Mutating a minibinder against a bacterial coil containing protein

The target was a bacterial coil containing protein, or possibly one domain of it: MPHTLKEQEISMLRAEIEMLINERQGLLKTTGAAAVFIANLDSDALPEGTYEAAEMLSNCLNDLPEETLRDALEKVKAELAAGE

The starting design was a minibinder of 94 residues: SVRDEIRDLIRDLIRVLRRHLGDKMRGVVEELRDLKDEEDPEEMARRFSRIALAAYMPGQYLGGPFDLRDDEHLEIFLEVRRYSNRIASAIRRL

The predicted pose of the binder on its target:
């Protein structure tokens, strides 16, 4: 049983880290799917009203650390390989 | 000089684009060549931003798919992206 204040704080921090890791996995999947999607778009064929959002998405993807973008794309590939 | 750094990076980016993508990126390569001679830093930054955006949506310039799930395409894209980010950073230092 965690009876010390330090042990209690460590346990709470571990739980928070696990929650953030899970949230990151969901964001990576979204990011990877968005990157695959936008890379195949033709800006001349975009529906009206979507161009600015596509431009913003491209800029956000360009700002990601290379490792993060690579992780996101691997997440998408892993999901496809699982057959789901 | 910063301008010499930018010109060297653009030359390297052109080399990477031609090596891996050939004629698919001819329009982007021509715009990059023209950019080297731009005297106004604000105009250079704006022109490069449009070129970099196009690299993320190659349908605008290439007319064909660039699938980031393909390992070979991903590595080419990441190499291009590294040069593009260095160029953008250098232009901001002008």
């Amino acid at each position: 049983m965690p009876h010390t204040l330090k042990e209690q704080e460590i346990s709470m921090l571990r739980a928070e880290i696990e929650m953030l890791i899970n949230e990151r996995q969901g964001l990576l999947k979204t990011t990877g799917a968005a990157a695959v999607f936008i890379a195949n778009l033709d800006s001349d064929a975009l529906p009206e009203g979507t161009y600015e959002a596509a431009e913003m998405l491209s800029n956000c993807l360009n700002d990601l650390p290379e490792e993060t973008l690579r992780d996101a794309l691997e997440k998408v590939k892993a999901e496809l390989a699982a057959g789901e | 000089s910063v301008r010499d750094e930018i010109r060297d990076l653009i030359r390297d980016l052109i080399r990477v684009l031609r090596r891996h993508l050939g004629d698919k990126m001819r329009g982007v390569v021509e715009e990059l060549r023209d950019l080297k001679d731009e005297e106004d830093p604000e105009e250079m930054a704006r022109r490069f931003s449009r070129i970099a955006l196009a690299a993320y949506m190659p349908g605008q310039y290439l007319g064909g798919p660039f699938d980031l799930r393909d390992d070979e395409h991903l590595e080419i894209f990441l190499e291009v992206r590294r040069y593009s980010n260095r160029i953008a950073s250098a232009i901001r230092r002008l």

Every structure and effect reported here came from computation, not measurement.

1. The first trial made Arg69Lys+Leu78Pro in the starting design. Binder Arg69, in a loop, lay against target Val36, Lys77 and Leu80, while Leu78, in helix 4, rested on target Glu66 and Arg70. The pair was predicted to diminish binding greatly, and the starting design remained the current lead. The variant could not be placed reliably on the target. Proline was the likelier culprit, since it lacks the backbone amide hydrogen that a helix needs, but neither mutation was tested alone.

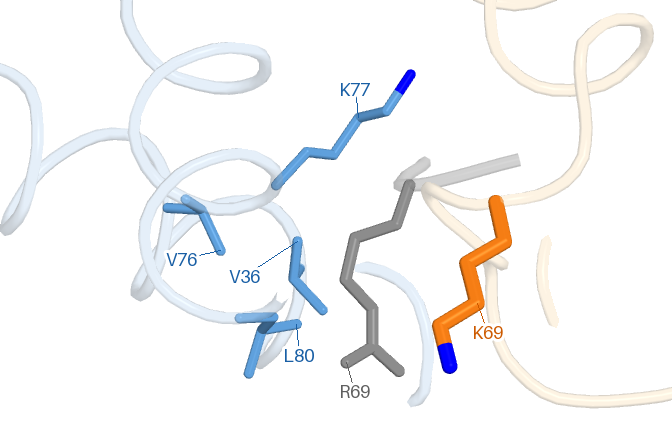
Arg69Lys is laid onto the earlier design's pose, with the old side chain in gray, the new one in orange, and target Val36, Val76, Lys77 and Leu80 in blue. Only one of the repeated predictions is pictured each time, with dashes for its possible hydrogen bonds; the text goes by what most predictions agree on, which may be fewer bonds.

2. Next came Met57Glu+Arg82Pro. The binder's loop residue Met57 touched target Ile38 and Ser43, and Arg82, in helix 4, formed a salt bridge with target Glu66 while sitting near the like charge of target Arg70. The predicted effect was strongly negative. No dependable arrangement of the complex emerged. A charge in a partly nonpolar site and a proline inside a helix could each have contributed.

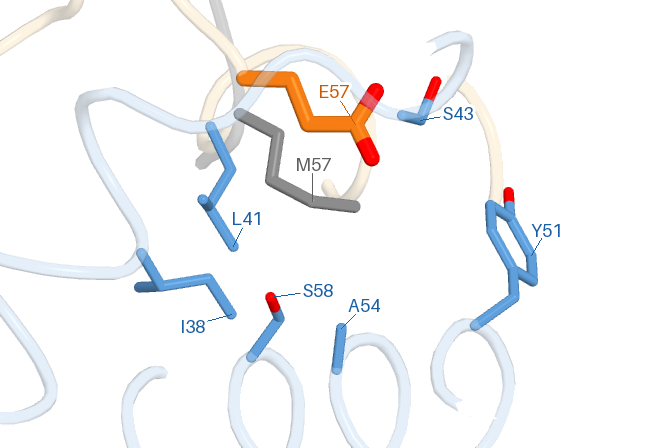
Met57Glu is superimposed on the earlier design's pose, near target Ile38, Leu41 and Ser43.

3. Arg69Asp+Leu74Ile changed the binder arginine that lay against target Val36, Lys77 and Leu80, along with a helix 4 leucine that touched target Leu73. This was predicted to boost binding greatly, and the variant became the current lead. Yet Asp69 only grazed target Lys77, and Ile74 only grazed target Arg70. Nearby, binder Leu68 shifted from target Ala35 and Ala39 to Val36 and Val76, and binder Phe66 settled on target Ala39. The gain may have come from this reseating of the loop, though it could not be assigned to either mutation.

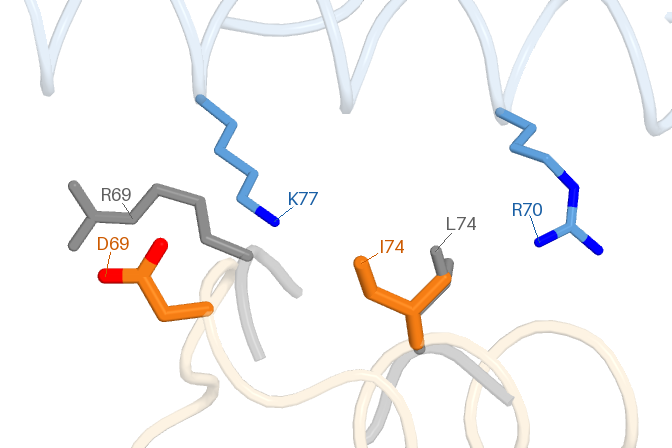
Arg69Asp+Leu74Ile is shown with target Arg70 and Lys77, the old binder laid onto the new pose.

4. In Pro58Tyr+Ile74Gln, the binder's loop proline had rested on target Ala39, and its isoleucine had only brushed target Arg70. The combination was computed to be unfavorable. Tyr58 still touched Ala39, and Gln74 met target Leu73 and hydrogen-bonded to its backbone. Although binder Ser49 gained hydrogen bonds, binder Tyr56 and Leu68 lost contact with target Leu61 and Leu73, respectively. The new polar contacts perhaps failed to repay the lost nonpolar ones.

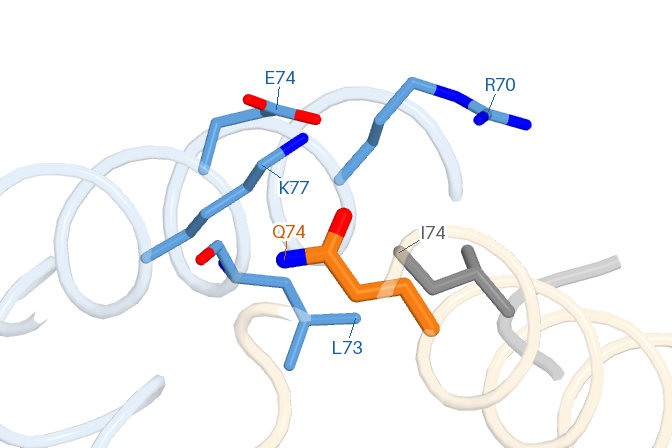
Ile74Gln is shown beside target Arg70, Leu73, Glu74 and Lys77.

5. Leu53His+Leu68Lys replaced two binder leucines. Leu53, in helix 3, lay against target Ala54 and Glu55, and Leu68 sat among target Val36, Leu73, Val76 and Lys77. The pair was predicted to be highly deleterious. His53 kept only Glu55, while Lys68 touched target Val36 and Leu80. A lysine probably suited this largely hydrophobic patch poorly, especially beside the positive charge of target Lys77, though His53 may have shared the blame.

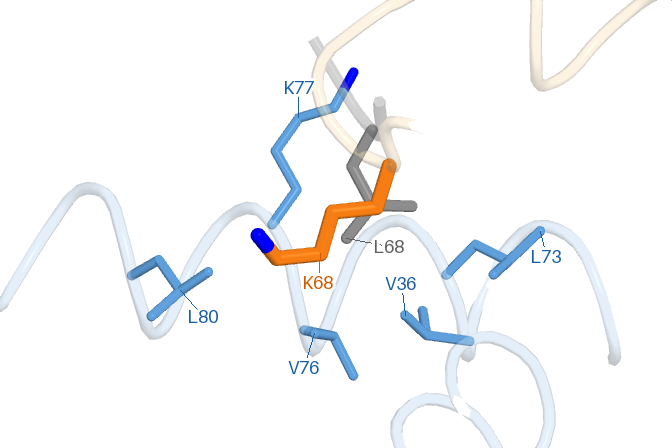
Leu68Lys is shown among target Val36, Leu73, Val76, Lys77 and Leu80.

6. Arg82Gly+Asn85Glu altered binder helix 4, where Arg82 paired with target Glu66 and Asn85 hydrogen-bonded to target Asn62. The predicted effect was negative. Gly82 made no lasting contact, while Glu85 stayed against Asn62 and bonded to it through its own backbone. Plausible costs included the lost salt bridge, the flexibility of glycine in a helix, and an added negative charge near an acidic stretch of the target.

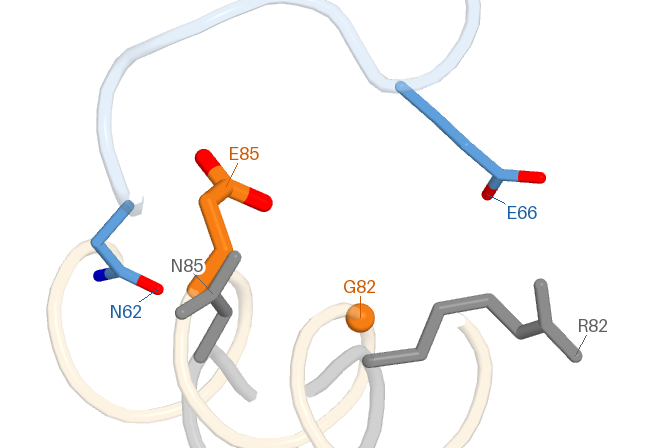
Arg82Gly+Asn85Glu is shown with target Asn62 and Glu66.

7. Leu68Pro was tried alone, at the binder loop position that contacted target Val36, Leu73, Val76 and Lys77. It was predicted to diminish binding. Proline kept the valines but no longer reached Leu73 or Lys77. This single mutation suggested that the reach of leucine across the patch mattered, although proline may also have constrained the loop.

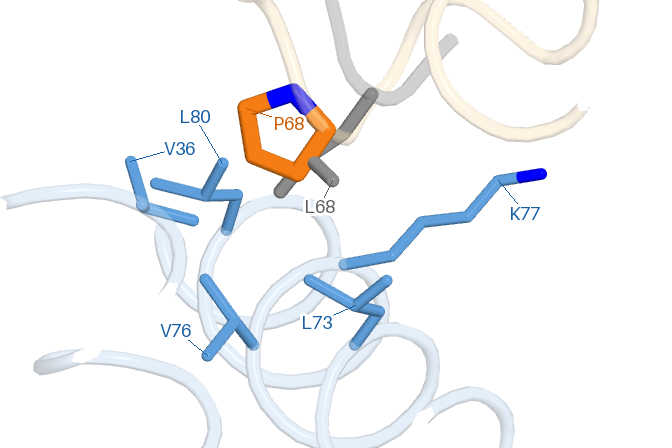
Leu68Pro is shown against target Val36, Leu73, Val76, Lys77 and Leu80.

8. Pro58Met+Glu75Ser changed the binder proline on target Ala39 and a helix 4 glutamate that formed a salt bridge with target Arg70. The pair was predicted to be neutral, and the current lead was kept. Met58 only skimmed Ala39, and Ser75 had no stable partner. The salt bridge seemed dispensable here, unless its loss was offset by new hydrogen bonds from binder Ser49 to target Glu55 and Asn59.

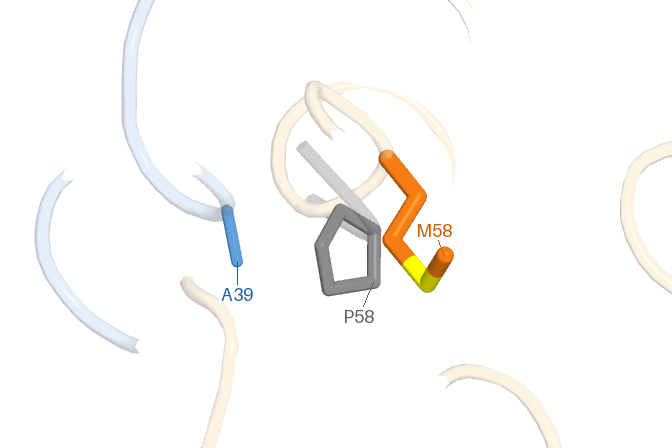
Pro58Met is shown next to target Ala39.

9. Met57Asn replaced a binder side chain that, in the current lead, lay along target Leu41, Asp42, Ser43 and Leu46. The mutation was computed to be unfavorable. Asn57 touched target Asn40 and Leu41 and hydrogen-bonded to the Leu41 backbone, but gave up the rest of that loop. A short polar group was probably a poor substitute for a nonpolar one beside the target's leucines.

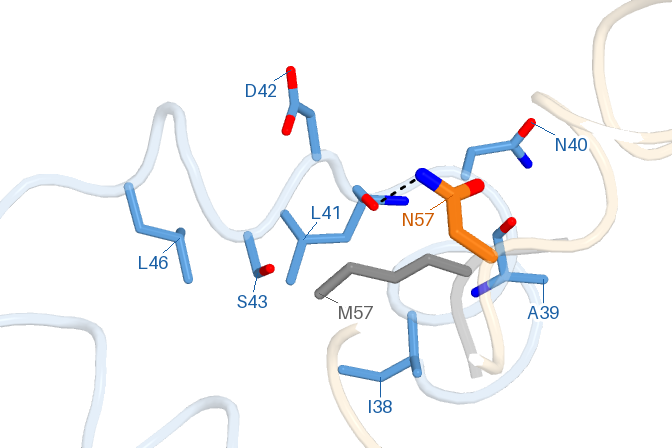
Met57Asn is shown with target Asn40, Leu41, Asp42, Ser43 and Leu46.

10. Arg81His changed a residue of binder helix 4 that hydrogen-bonded to the backbone of target Leu61, Asn62 and Leu64 and touched target Leu69. It was predicted to be beneficial and was carried into the current lead. His81 kept the bonds to Leu61 and Leu64 and nestled against target Asn62, Glu66 and Leu69. The compact ring probably fitted this site, where a target helix ends, more snugly while still donating hydrogen bonds. Elsewhere, binder Ser49 and Met57 gained contacts and Tyr56 lost some.

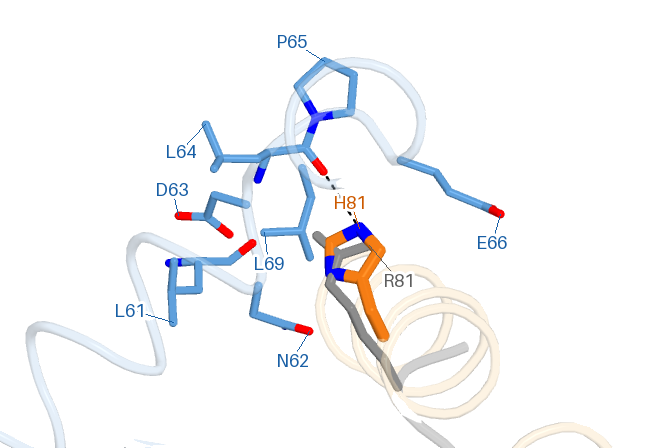
Arg81His is shown with target Leu61, Asn62, Leu64, Glu66 and Leu69.

11. Glu75Asp+Leu78Glu involved the binder glutamate paired with target Arg70 and the leucine lying across target Leu69, Arg70 and Leu73. Together the mutations were predicted to diminish binding. Asp75 held no steady contact, and Glu78 only brushed Arg70 and Leu73. Aspartate was probably too short for the salt bridge, and glutamate too polar to cover the target's leucines. A new salt bridge from binder Arg86 to target Glu66 apparently did not compensate.

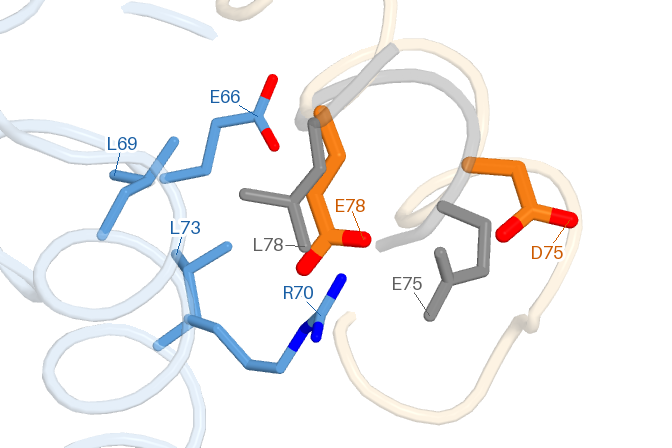
Glu75Asp+Leu78Glu is shown facing target Glu66, Leu69, Arg70 and Leu73.

12. Pro58Leu+Asp69Arg changed two binder loop residues, the proline on target Ala39 and the aspartate that grazed target Lys77. The predicted effect was positive, and this variant became the current lead. Leu58 formed a backbone-to-backbone hydrogen bond with Ala39, and the restored Arg69 formed a salt bridge with target Glu84. Binder Gln60 also bonded to the backbone of target Leu41. Replacing proline frees a backbone amide, which may have helped, but so may the new charge pair. The result also suggested that Asp69 had not been essential to the gain in trial 3.

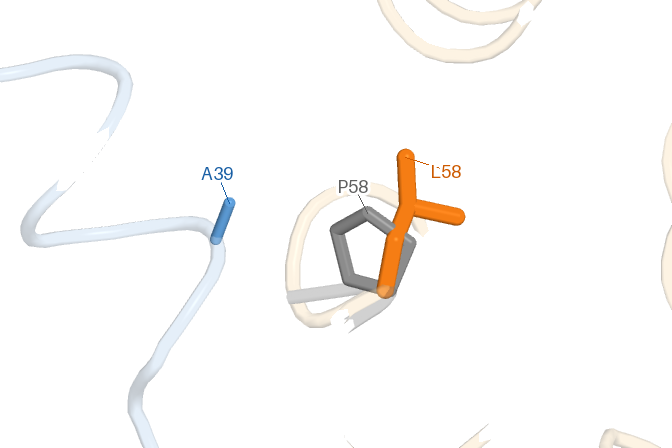
Pro58Leu is shown next to target Ala39.

13. In Tyr56Asp+Leu68Phe, the binder's helix 3 tyrosine had touched and hydrogen-bonded to target Asn62, and its leucine had sat among target Val36, Leu73, Val76 and Lys77. The pair was predicted to be deleterious. Asp56 bonded to target Ser58 instead, and Phe68 traded Leu73 for target Leu80. Binder His81, Ser84 and Asn85 all lost hydrogen bonds to Asn62, so a looser hold there may have mattered as much as the bulkier ring.

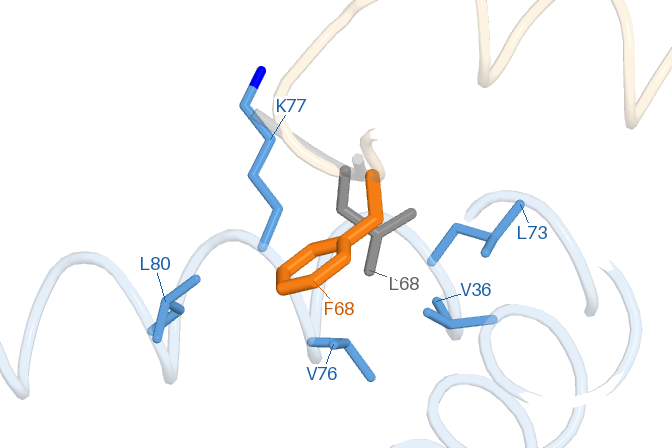
Leu68Phe is shown among target Val36, Leu73, Val76, Lys77 and Leu80.

14. Met57Val was made where the binder methionine now touched target Leu41 and Ser43. Predicted binding was essentially unchanged, and the current lead kept methionine. Val57 held on to Leu41 but not Ser43. Set beside the asparagine of trial 9, this suggested that nonpolar character counted for more than length at this position.

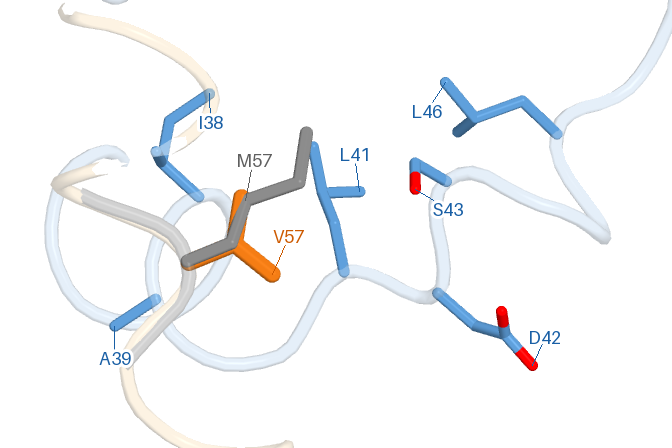
Met57Val is shown with target Ile38, Leu41, Ser43 and Leu46.

15. Gly59Ile+Ser84Tyr replaced two binder residues that hydrogen-bonded through their backbones, the loop glycine to target Ala39 and the helix 4 serine to target Asn62. The result was computed to be unfavorable. Ile59 kept its bond and also touched target Asn40, whereas Tyr84 scarcely reached Asn62. Binder Gln60 and His81 lost their bonds to the backbone of target Leu41 and Asn62, respectively. Added bulk at either position may have nudged these neighbours out of place.

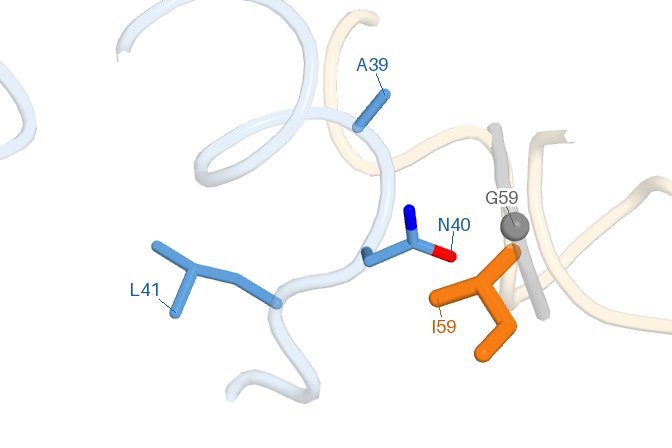
Gly59Ile is shown beside target Ala39, Asn40 and Leu41.

16. Ala52Leu+Leu58Phe changed an alanine in binder helix 3 that lightly touched target Ser58, and the leucine whose backbone bonded to target Ala39. The predicted effect was neutral, so neither mutation was kept. Leu52 reached target Asn59 and Asn62, while Phe58 lost the backbone bond and only skimmed Ala39. A gain at one site may have cancelled a loss at the other.

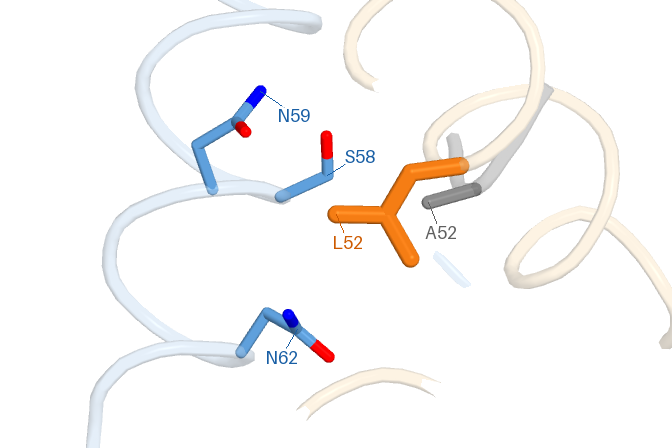
Ala52Leu is shown with target Ser58, Asn59 and Asn62.

17. In Ile74Gln+Ser84Asn, the binder isoleucine had made glancing contact with target Leu73, Glu74 and Lys77, and the serine's backbone had bonded to target Asn62. The pair was computed to be neither favorable nor unfavorable, and the current lead stood. Gln74 lay against Leu73 and hydrogen-bonded to Glu74 and Lys77, while Asn84 hardly met Asn62. The new bonds may have added little because such polar groups are already well served by water.

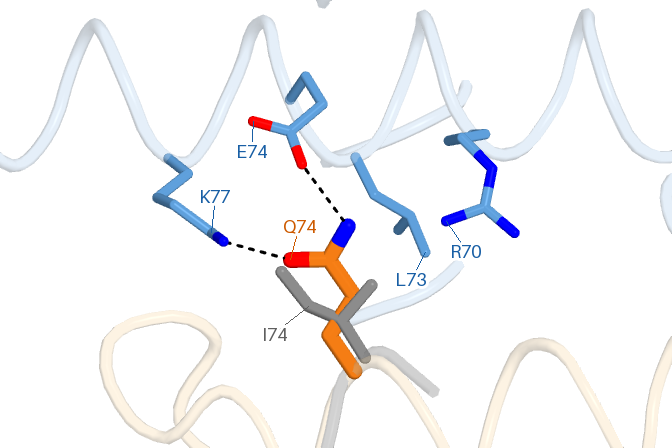
Ile74Gln is shown with target Arg70, Leu73, Glu74 and Lys77.

18. Ala52Ser+Leu68Glu replaced the binder alanine near target Ser58 and the leucine among target Val36, Leu73, Val76 and Lys77. This was predicted to diminish binding sharply. The variant had no reliable placement, so its contacts could not be read. The cost of burying a carboxylate in the hydrophobic patch was the likeliest reason, in line with the other trials at position 68, although Ser52 was not tested separately.

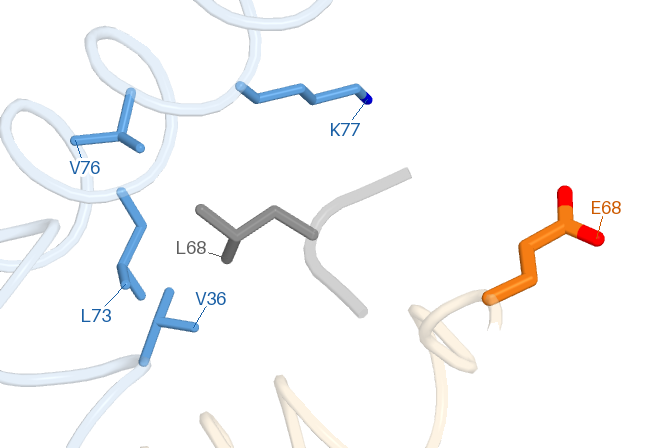
Leu68Glu is laid onto the earlier design's pose, among target Val36, Leu73, Val76 and Lys77.

19. His81Trp+Asn85Val altered binder helix 4. His81 bonded to the backbone of target Leu61, Asn62 and Leu64 and touched target Asn62, Glu66 and Leu69, while Asn85 exchanged hydrogen bonds with Asn62. The pair was computed to be strongly unfavorable. Trp81 touched target Leu61, Pro65, Glu66 and Leu69 but kept only the bond to Leu61. Val85 met Asn62 without bonding, and binder Ser84 lost its bond there too. Nonpolar bulk apparently could not replace this hydrogen-bond network.

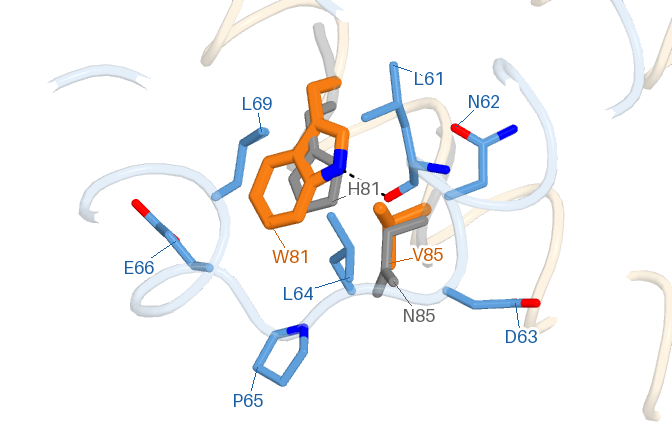
His81Trp+Asn85Val is shown with target Leu61, Asn62, Leu64, Pro65, Glu66 and Leu69.

The best design overall came from trial 12 and was predicted to bind far better than the start. It carried Pro58Leu+Leu74Ile+Arg81His, with position 69 back at arginine.

Its sequence was: SVRDEIRDLIRDLIRVLRRHLGDKMRGVVEELRDLKDEEDPEEMARRFSRIALAAYMLGQYLGGPFDLRDDEHIEIFLEVHRYSNRIASAIRRL

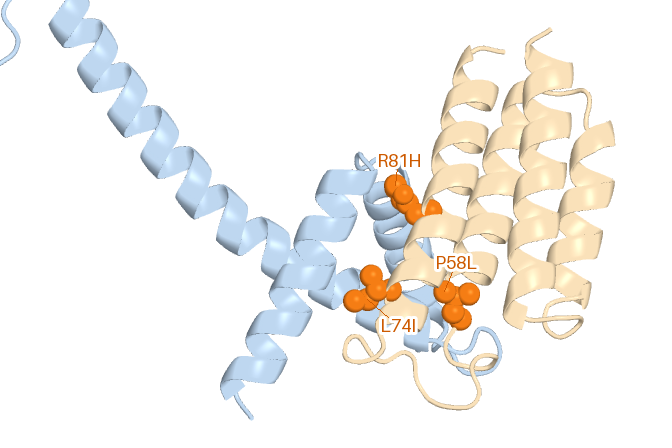
The whole final complex is shown with the target in pale blue, the binder in pale orange, and the side chains that differ from the start as orange spheres.

Taken together, the predictions favored a binder that covered the target's nonpolar patches with nonpolar side chains. The clearest case was binder Leu68, against target Val36, Leu73 and Val76, since every variant that replaced it fared worse. Binder position 57 accepted methionine or valine beside target Leu41. In the best design, binder Leu53, Phe66, Phe77 and Leu78 supplied further packing, though their separate contributions were not isolated.

Around target Leu61, Asn62 and Leu64, the predictions favored compact hydrogen-bonding residues, with histidine preferred to arginine at binder position 81 and supported by Tyr56, Ser84 and Asn85. Binder Leu58 and Gly59 paired their backbones with that of target Ala39. Complementary charges accompanied these contacts, including binder Arg69 with target Glu84, binder Glu75 with target Arg70, and binder Arg82 with target Glu66, although no single salt bridge was shown to be essential.

The predictions argued against proline in binder helix 4 or at position 68, against charged or polar side chains at positions 57, 68 and 78, and against bulky replacements that cost hydrogen bonds around target Asn62. Much of that advice rested on paired mutations, so it was firmest at binder positions 57, 68 and 81, where single mutations were tried.